We start with a nanobody of 126 residues, set against a largely helical patch on a YpoC-like domain-containing protein from Macrococcus. Every structure and binding outcome here comes from a model that predicts structures, and none has been measured.

The target, possibly one domain of the full protein, is: MQAEEWFSMKETELDKLADSKHLHQEEGVQLIAEYRIALLEMMFEINDRRTVNLSELSELEYKPLNVVERVDYFSQNKFHFMRYQQMKTMRQELKKLKAVMEIRKKRKI

The starting nanobody is: QVQLQESGGGLVMTGGSLRLSCAVSGRSASDYDMAWFRQAPGKEREFVSGMEAGTNIIYSADSVKDRFTISRDKTKNTVYLQMNSLKPEDTAVYYCAAVKNTGDLLRTGADEYDYWGQGTQVTVSS

Numbering runs sequentially along each chain, without an antibody scheme, and residues belong to the binder unless I call them the target's. In CDR2, E52 forms a salt bridge with target R36, T55 rests on target I37, and I57 and I58 lie along target residues 51 to 54. In CDR3, L105 and L106 meet target S75, and the backbone of G103 hydrogen-bonds to target N77. The framework reaches target S55 and leaves D66 near the like charge of target E59.

The first variant is I58N, in CDR2. The isoleucine leans on target T51 and N53 while its backbone pairs with that of target V52 and L54. The result is a poorer predicted binder. Asparagine keeps the backbone pairing and even adds a hydrogen bond to target V52, as does the backbone of N56, but the packing against target T51 disappears. The added polar contacts apparently cannot replace the branched, nonpolar side chain.

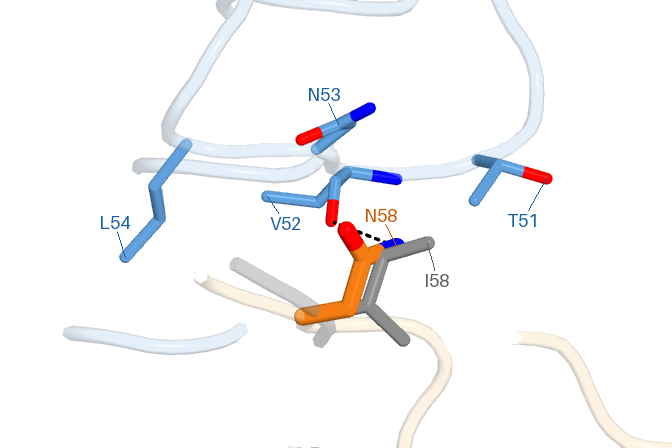
I58N beside target T51, V52, N53 and L54, with the old side chain gray, the new one orange and target residues blue. Only one of the repeated predictions is pictured each time, with dashes for its possible hydrogen bonds; the text counts only contacts that most of the models share.

Next is V99I, at a CDR3 position with no lasting contact with the target. This variant is a better predicted binder and becomes the best design so far. Isoleucine makes no lasting contact either, so the interface does not explain the gain, though the extra carbon might help support the loop. We carry I99 forward.

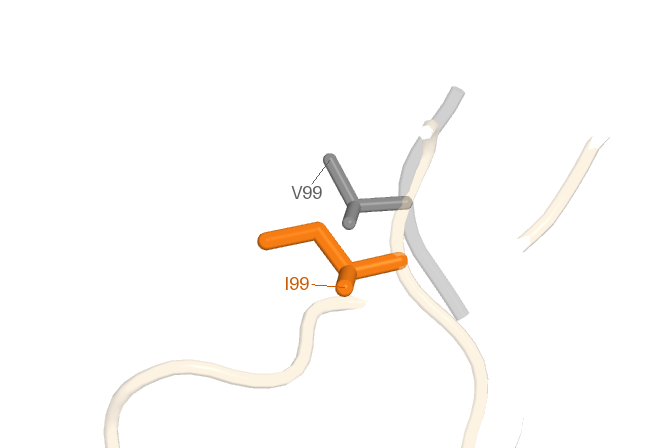
V99I, with no target residue near enough to draw.

N56I changes a CDR2 asparagine that only grazes target T51 and V52. It gives a far poorer predicted binder. Isoleucine still grazes target V52, and so small a change hardly accounts for the loss. One possibility is that the loop needs a backbone shape that asparagine adopts easily and a beta-branched residue resists.

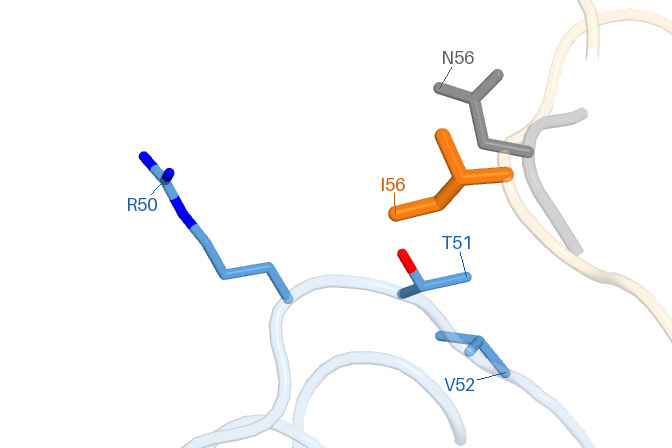
N56I with target R50, T51 and V52.

In E52F/G103P, the edits replace the glutamate paired with target R36 and a CDR3 glycine that now just brushes target S75, Q76 and N77. This is a far poorer predicted binder than the best design so far. F52 finds no steady partner, while P103 lies against target V29 and its backbone hydrogen-bonds to target R36. Losing the salt bridge is a plausible cost, but the variant cannot separate that from the effect of proline.

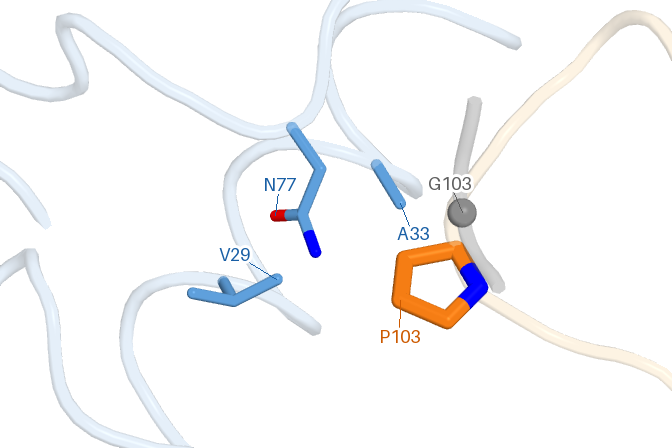
G103P with target V29, A33 and N77.

N101D/G103P replaces that same lightly touching glycine along with a CDR3 asparagine that has no regular target partner. What comes out is a poorer predicted binder. D101 stays unengaged, and proline this time rests on target N77. Both proline variants lose ground, which may mean that its ring constrains the loop unhelpfully, although each carries a second edit.

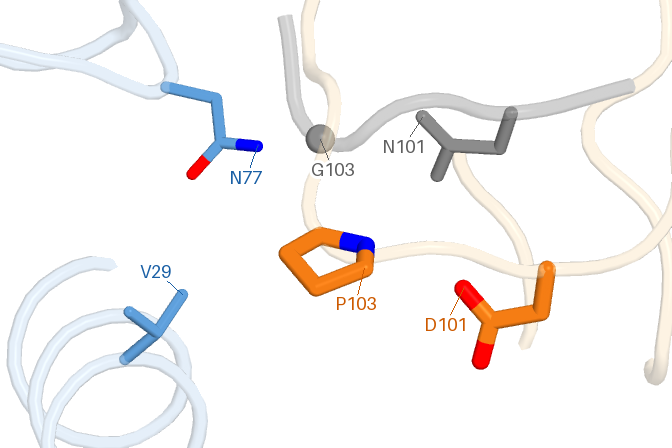
G103P and N101D with target V29 and N77.

Back in CDR2, I57M alters the side chain nestled among target I37, V52 and L54. The edit makes a much poorer predicted binder. Methionine keeps target V52 and reaches target L40, but gives up target I37 and L54. Both side chains are hydrophobic, so shape is the likely issue: compact, branched isoleucine seems to fit this patch better than a long, flexible chain.

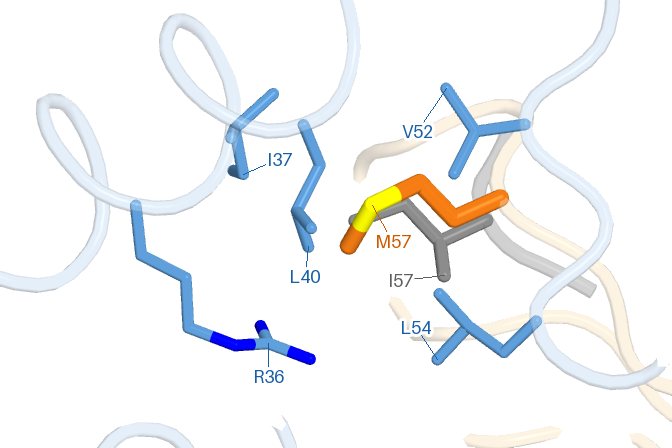
I57M among target R36, I37, L40, V52 and L54.

Now consider G103L/D104A, in CDR3. The glycine skims target residues 75 to 77, and the aspartate hydrogen-bonds to the backbone of target N77. Together the edits yield a poorer predicted binder. L103 only brushes target V29 and N77, A104 scarcely reaches target S75, and the framework's K65 loses a salt bridge with target E59. Alanine's side chain cannot hydrogen-bond, which may contribute, but neither edit is tested alone.

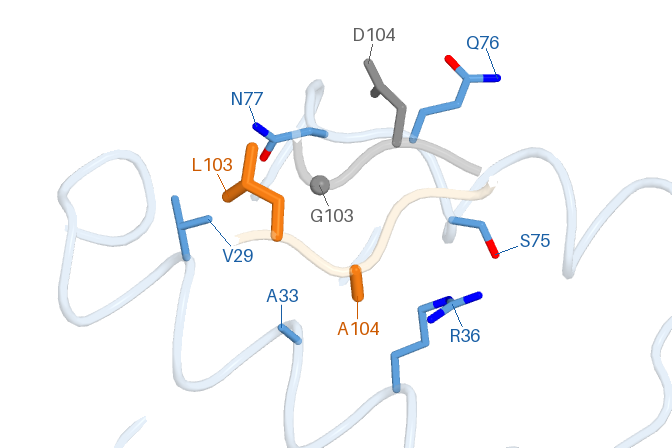
G103L and D104A with target V29, A33, R36, S75, Q76 and N77.

Y59F/L105G edits both loops. In CDR2, Y59 lies on target L54 and S55, and in CDR3, L105 lies on target D72 and S75. Predicted binding is about unchanged, and neither edit is kept. Phenylalanine preserves the tyrosine's contacts, while glycine trades side-chain packing for a backbone hydrogen bond with target S75. Elsewhere, D104 settles against target N77, and D66 is no longer close to target E59. Gains and losses may simply cancel.

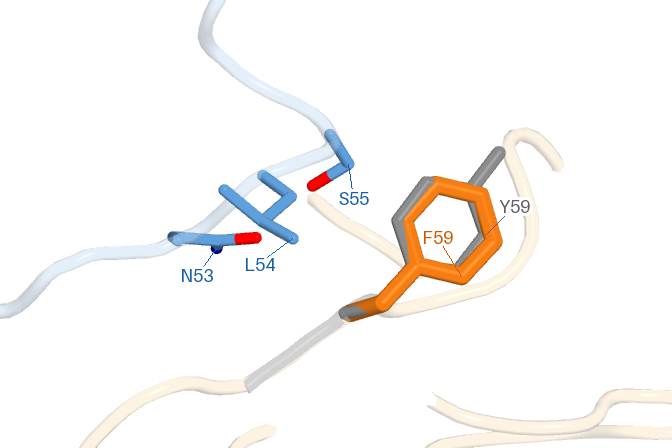
Y59F with target N53, L54 and S55.

Y59Q puts a polar amide in place of the ring that covers target L54 and S55. It is about as good a predicted binder as the best design so far. Glutamine holds on to target L54 alone, suggesting that neither the ring nor its contact with target S55 is essential.

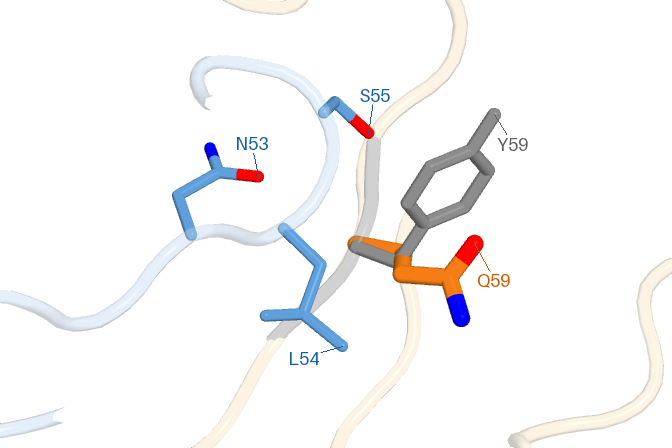
Y59Q beside target N53, L54 and S55.

With Y59L, an aliphatic side chain replaces the same tyrosine over target L54 and S55. Again the prediction hardly moves. Leucine retains the packing, and the like-charge approach of D66 to target E59 goes away without evident benefit. Position 59 looks tolerant, and the tyrosine stays.

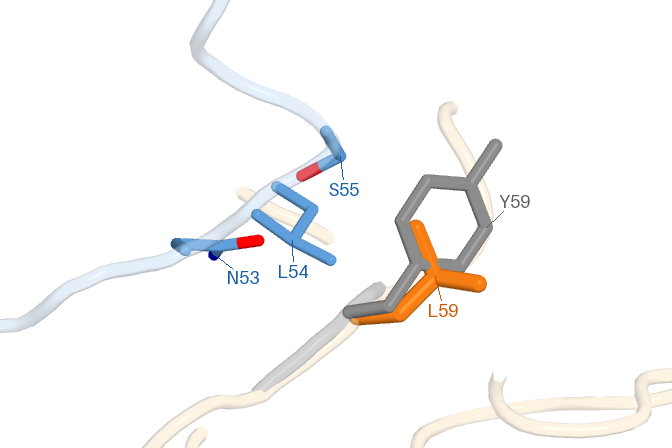
Y59L alongside target N53, L54 and S55.

D104S shortens the CDR3 residue that bonds to the backbone of target N77 and removes its charge. The variant is neither a better nor a poorer predicted binder, so D104 remains. Serine touches target R36 and hydrogen-bonds to the backbone of target S75. Bonding to this stretch of backbone may matter more than carrying a negative charge.

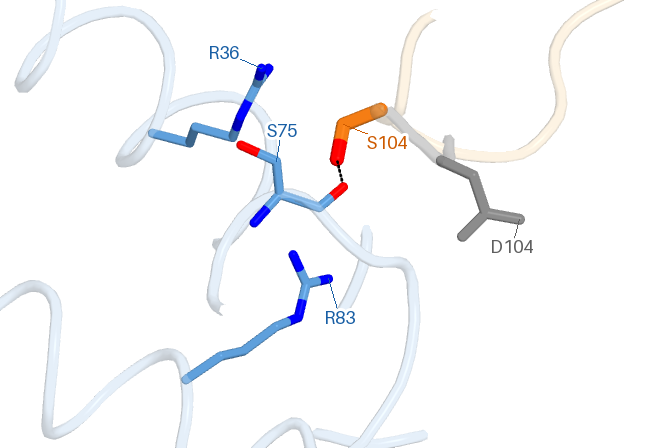
D104S with target R36, S75 and R83, the old binder laid onto the new pose.

N101S returns to the CDR3 asparagine that has no steady hold on the target. Here we get a better predicted binder, and S101 joins I99 in the best design so far. Serine has no steady contact of its own, but D104 now packs against target N77. The benefit is probably indirect, with a smaller residue letting the loop settle differently.

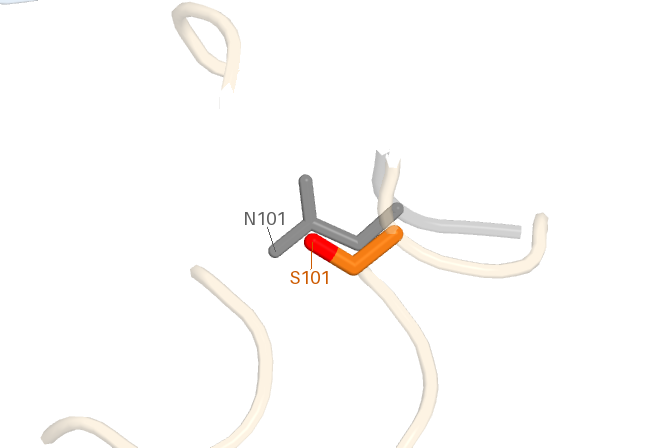
N101S, with no target residue within drawing range.

G103L/R107K changes two CDR3 residues: the glycine, lightly touching target S75 and N77, and an arginine without a lasting target contact. This pair makes a better predicted binder, and both edits go into the best design so far. L103 rests on target V29, K107 remains unengaged, and D104 and L105 both gain packing against target Q76. Leucine against valine is a plausible hydrophobic gain, but I cannot credit it alone. The same leucine appeared in a poorer variant with D104A, so its value may depend on the rest of the loop.

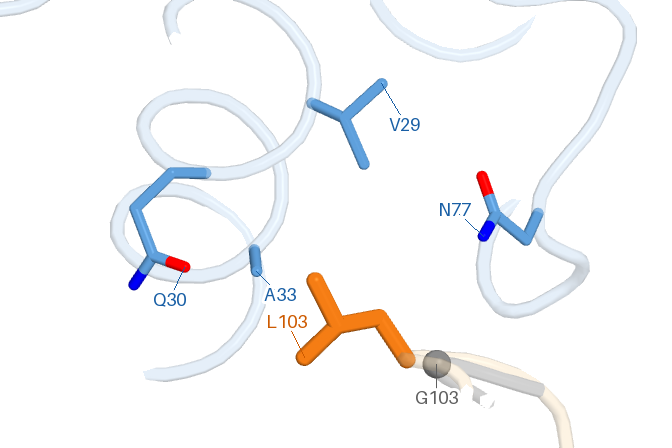
G103L with target V29, Q30, A33 and N77.

I57L/D104V replaces the CDR2 isoleucine that contacts target I37, V52 and L54, and the CDR3 aspartate that lies against target Q76 and N77 and bonds to the latter's backbone. A far poorer predicted binder results. L57 loses target L54, V104 keeps the packing without the hydrogen bond, and L105 loses target Q76. Either edit could be responsible. Notice, though, that methionine at 57 also lost target L54, and that alanine at 104 also lacked the hydrogen bond.

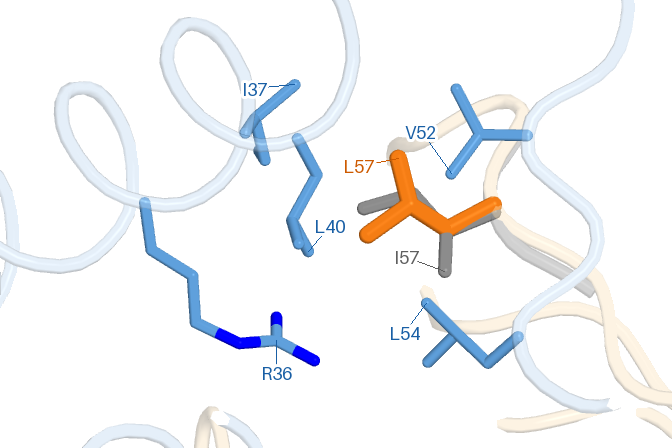
I57L among target R36, I37, L40, V52 and L54.

E52K reverses the charge of the CDR2 residue that forms a salt bridge with target R36. Compared with the best design so far, it is a poorer predicted binder. Lysine finds no steady partner, and the interface rearranges. N56, S60 and L103 gain backbone hydrogen bonds, while T102 loses its bond to target N77, and D104 and L105 leave target Q76. As with phenylalanine here, the missing salt bridge is a likely cost.

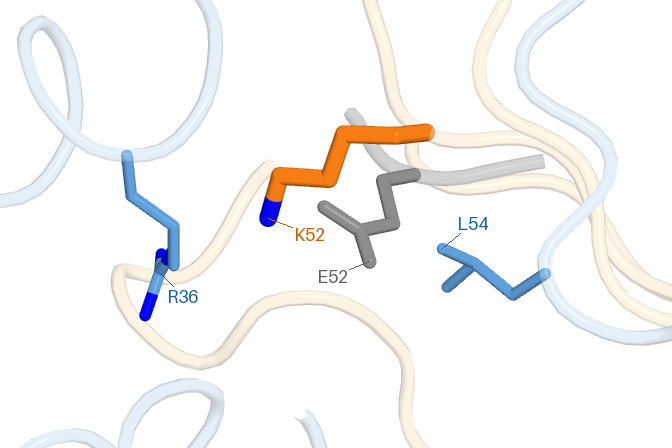
E52K with target R36 and L54.

T102S removes a methyl group from the CDR3 residue whose backbone hydrogen-bonds to target N77. As a predicted binder, it comes out about level, and it is not carried forward. Serine keeps the bond, as we might expect for a contact made through the main chain.

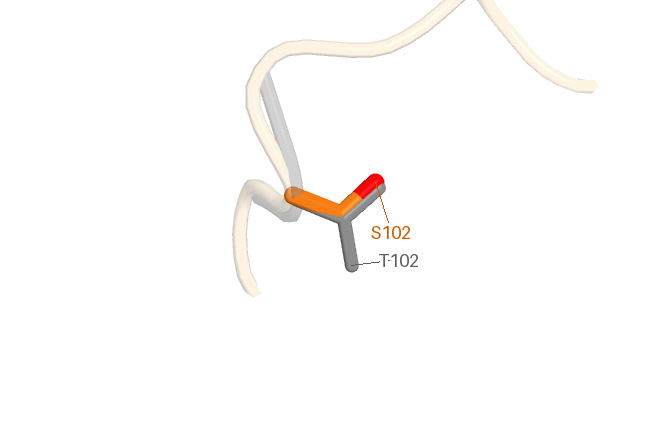
T102S, with no target residue close enough to show.

T102H puts a larger, aromatic side chain on that same backbone link to target N77. This too is a comparable predicted binder, and threonine stays. The hydrogen bond persists, suggesting that the side chain here matters little.

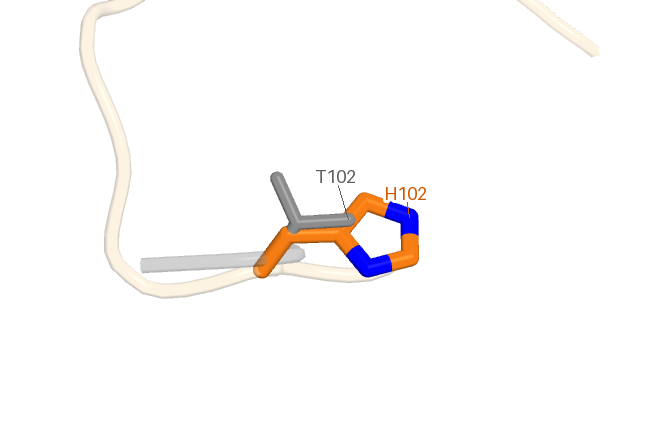
T102H, with no target residue sufficiently near to be drawn.

The best design overall is therefore V99I/N101S/G103L/R107K. It is a far better predicted binder than the starting nanobody, and its interface is modelled with confidence.

Its sequence is: QVQLQESGGGLVMTGGSLRLSCAVSGRSASDYDMAWFRQAPGKEREFVSGMEAGTNIIYSADSVKDRFTISRDKTKNTVYLQMNSLKPEDTAVYYCAAIKSTLDLLKTGADEYDYWGQGTQVTVSS

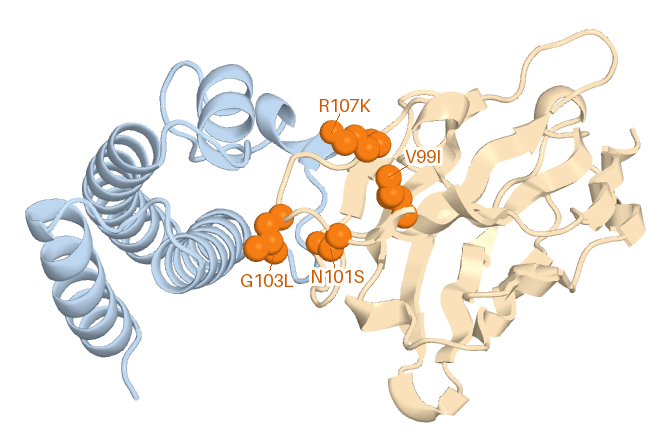
The whole final complex, with the target pale blue, the binder pale orange and the side chains that differ from the start as orange spheres.

So what does this target want from a binder? In CDR2, the predictions favor glutamate at 52 facing target R36, isoleucine at 57 spanning target I37, V52 and L54, and isoleucine at 58 combining side-chain packing with backbone pairing. They also favor asparagine over isoleucine at 56, despite its faint contact. T55 on target I37 and the framework's K65 on target S55 and E59 round out this side of the interface, though neither is varied.

In CDR3, the predictions favor a small hydrogen-bonding side chain at 104, aspartate or serine, against the backbone of target residues 75 to 77. Leucine at 103 on target V29 is favored in company with K107, and I99 and S101 help without steady contacts of their own. Positions 59 and 102 accept every replacement tried. The things to avoid are removing or reversing the charge at 52, reshaping 57 and making 58 polar, and, less certainly because they appear only in paired edits, proline at 103 and a nonpolar side chain at 104.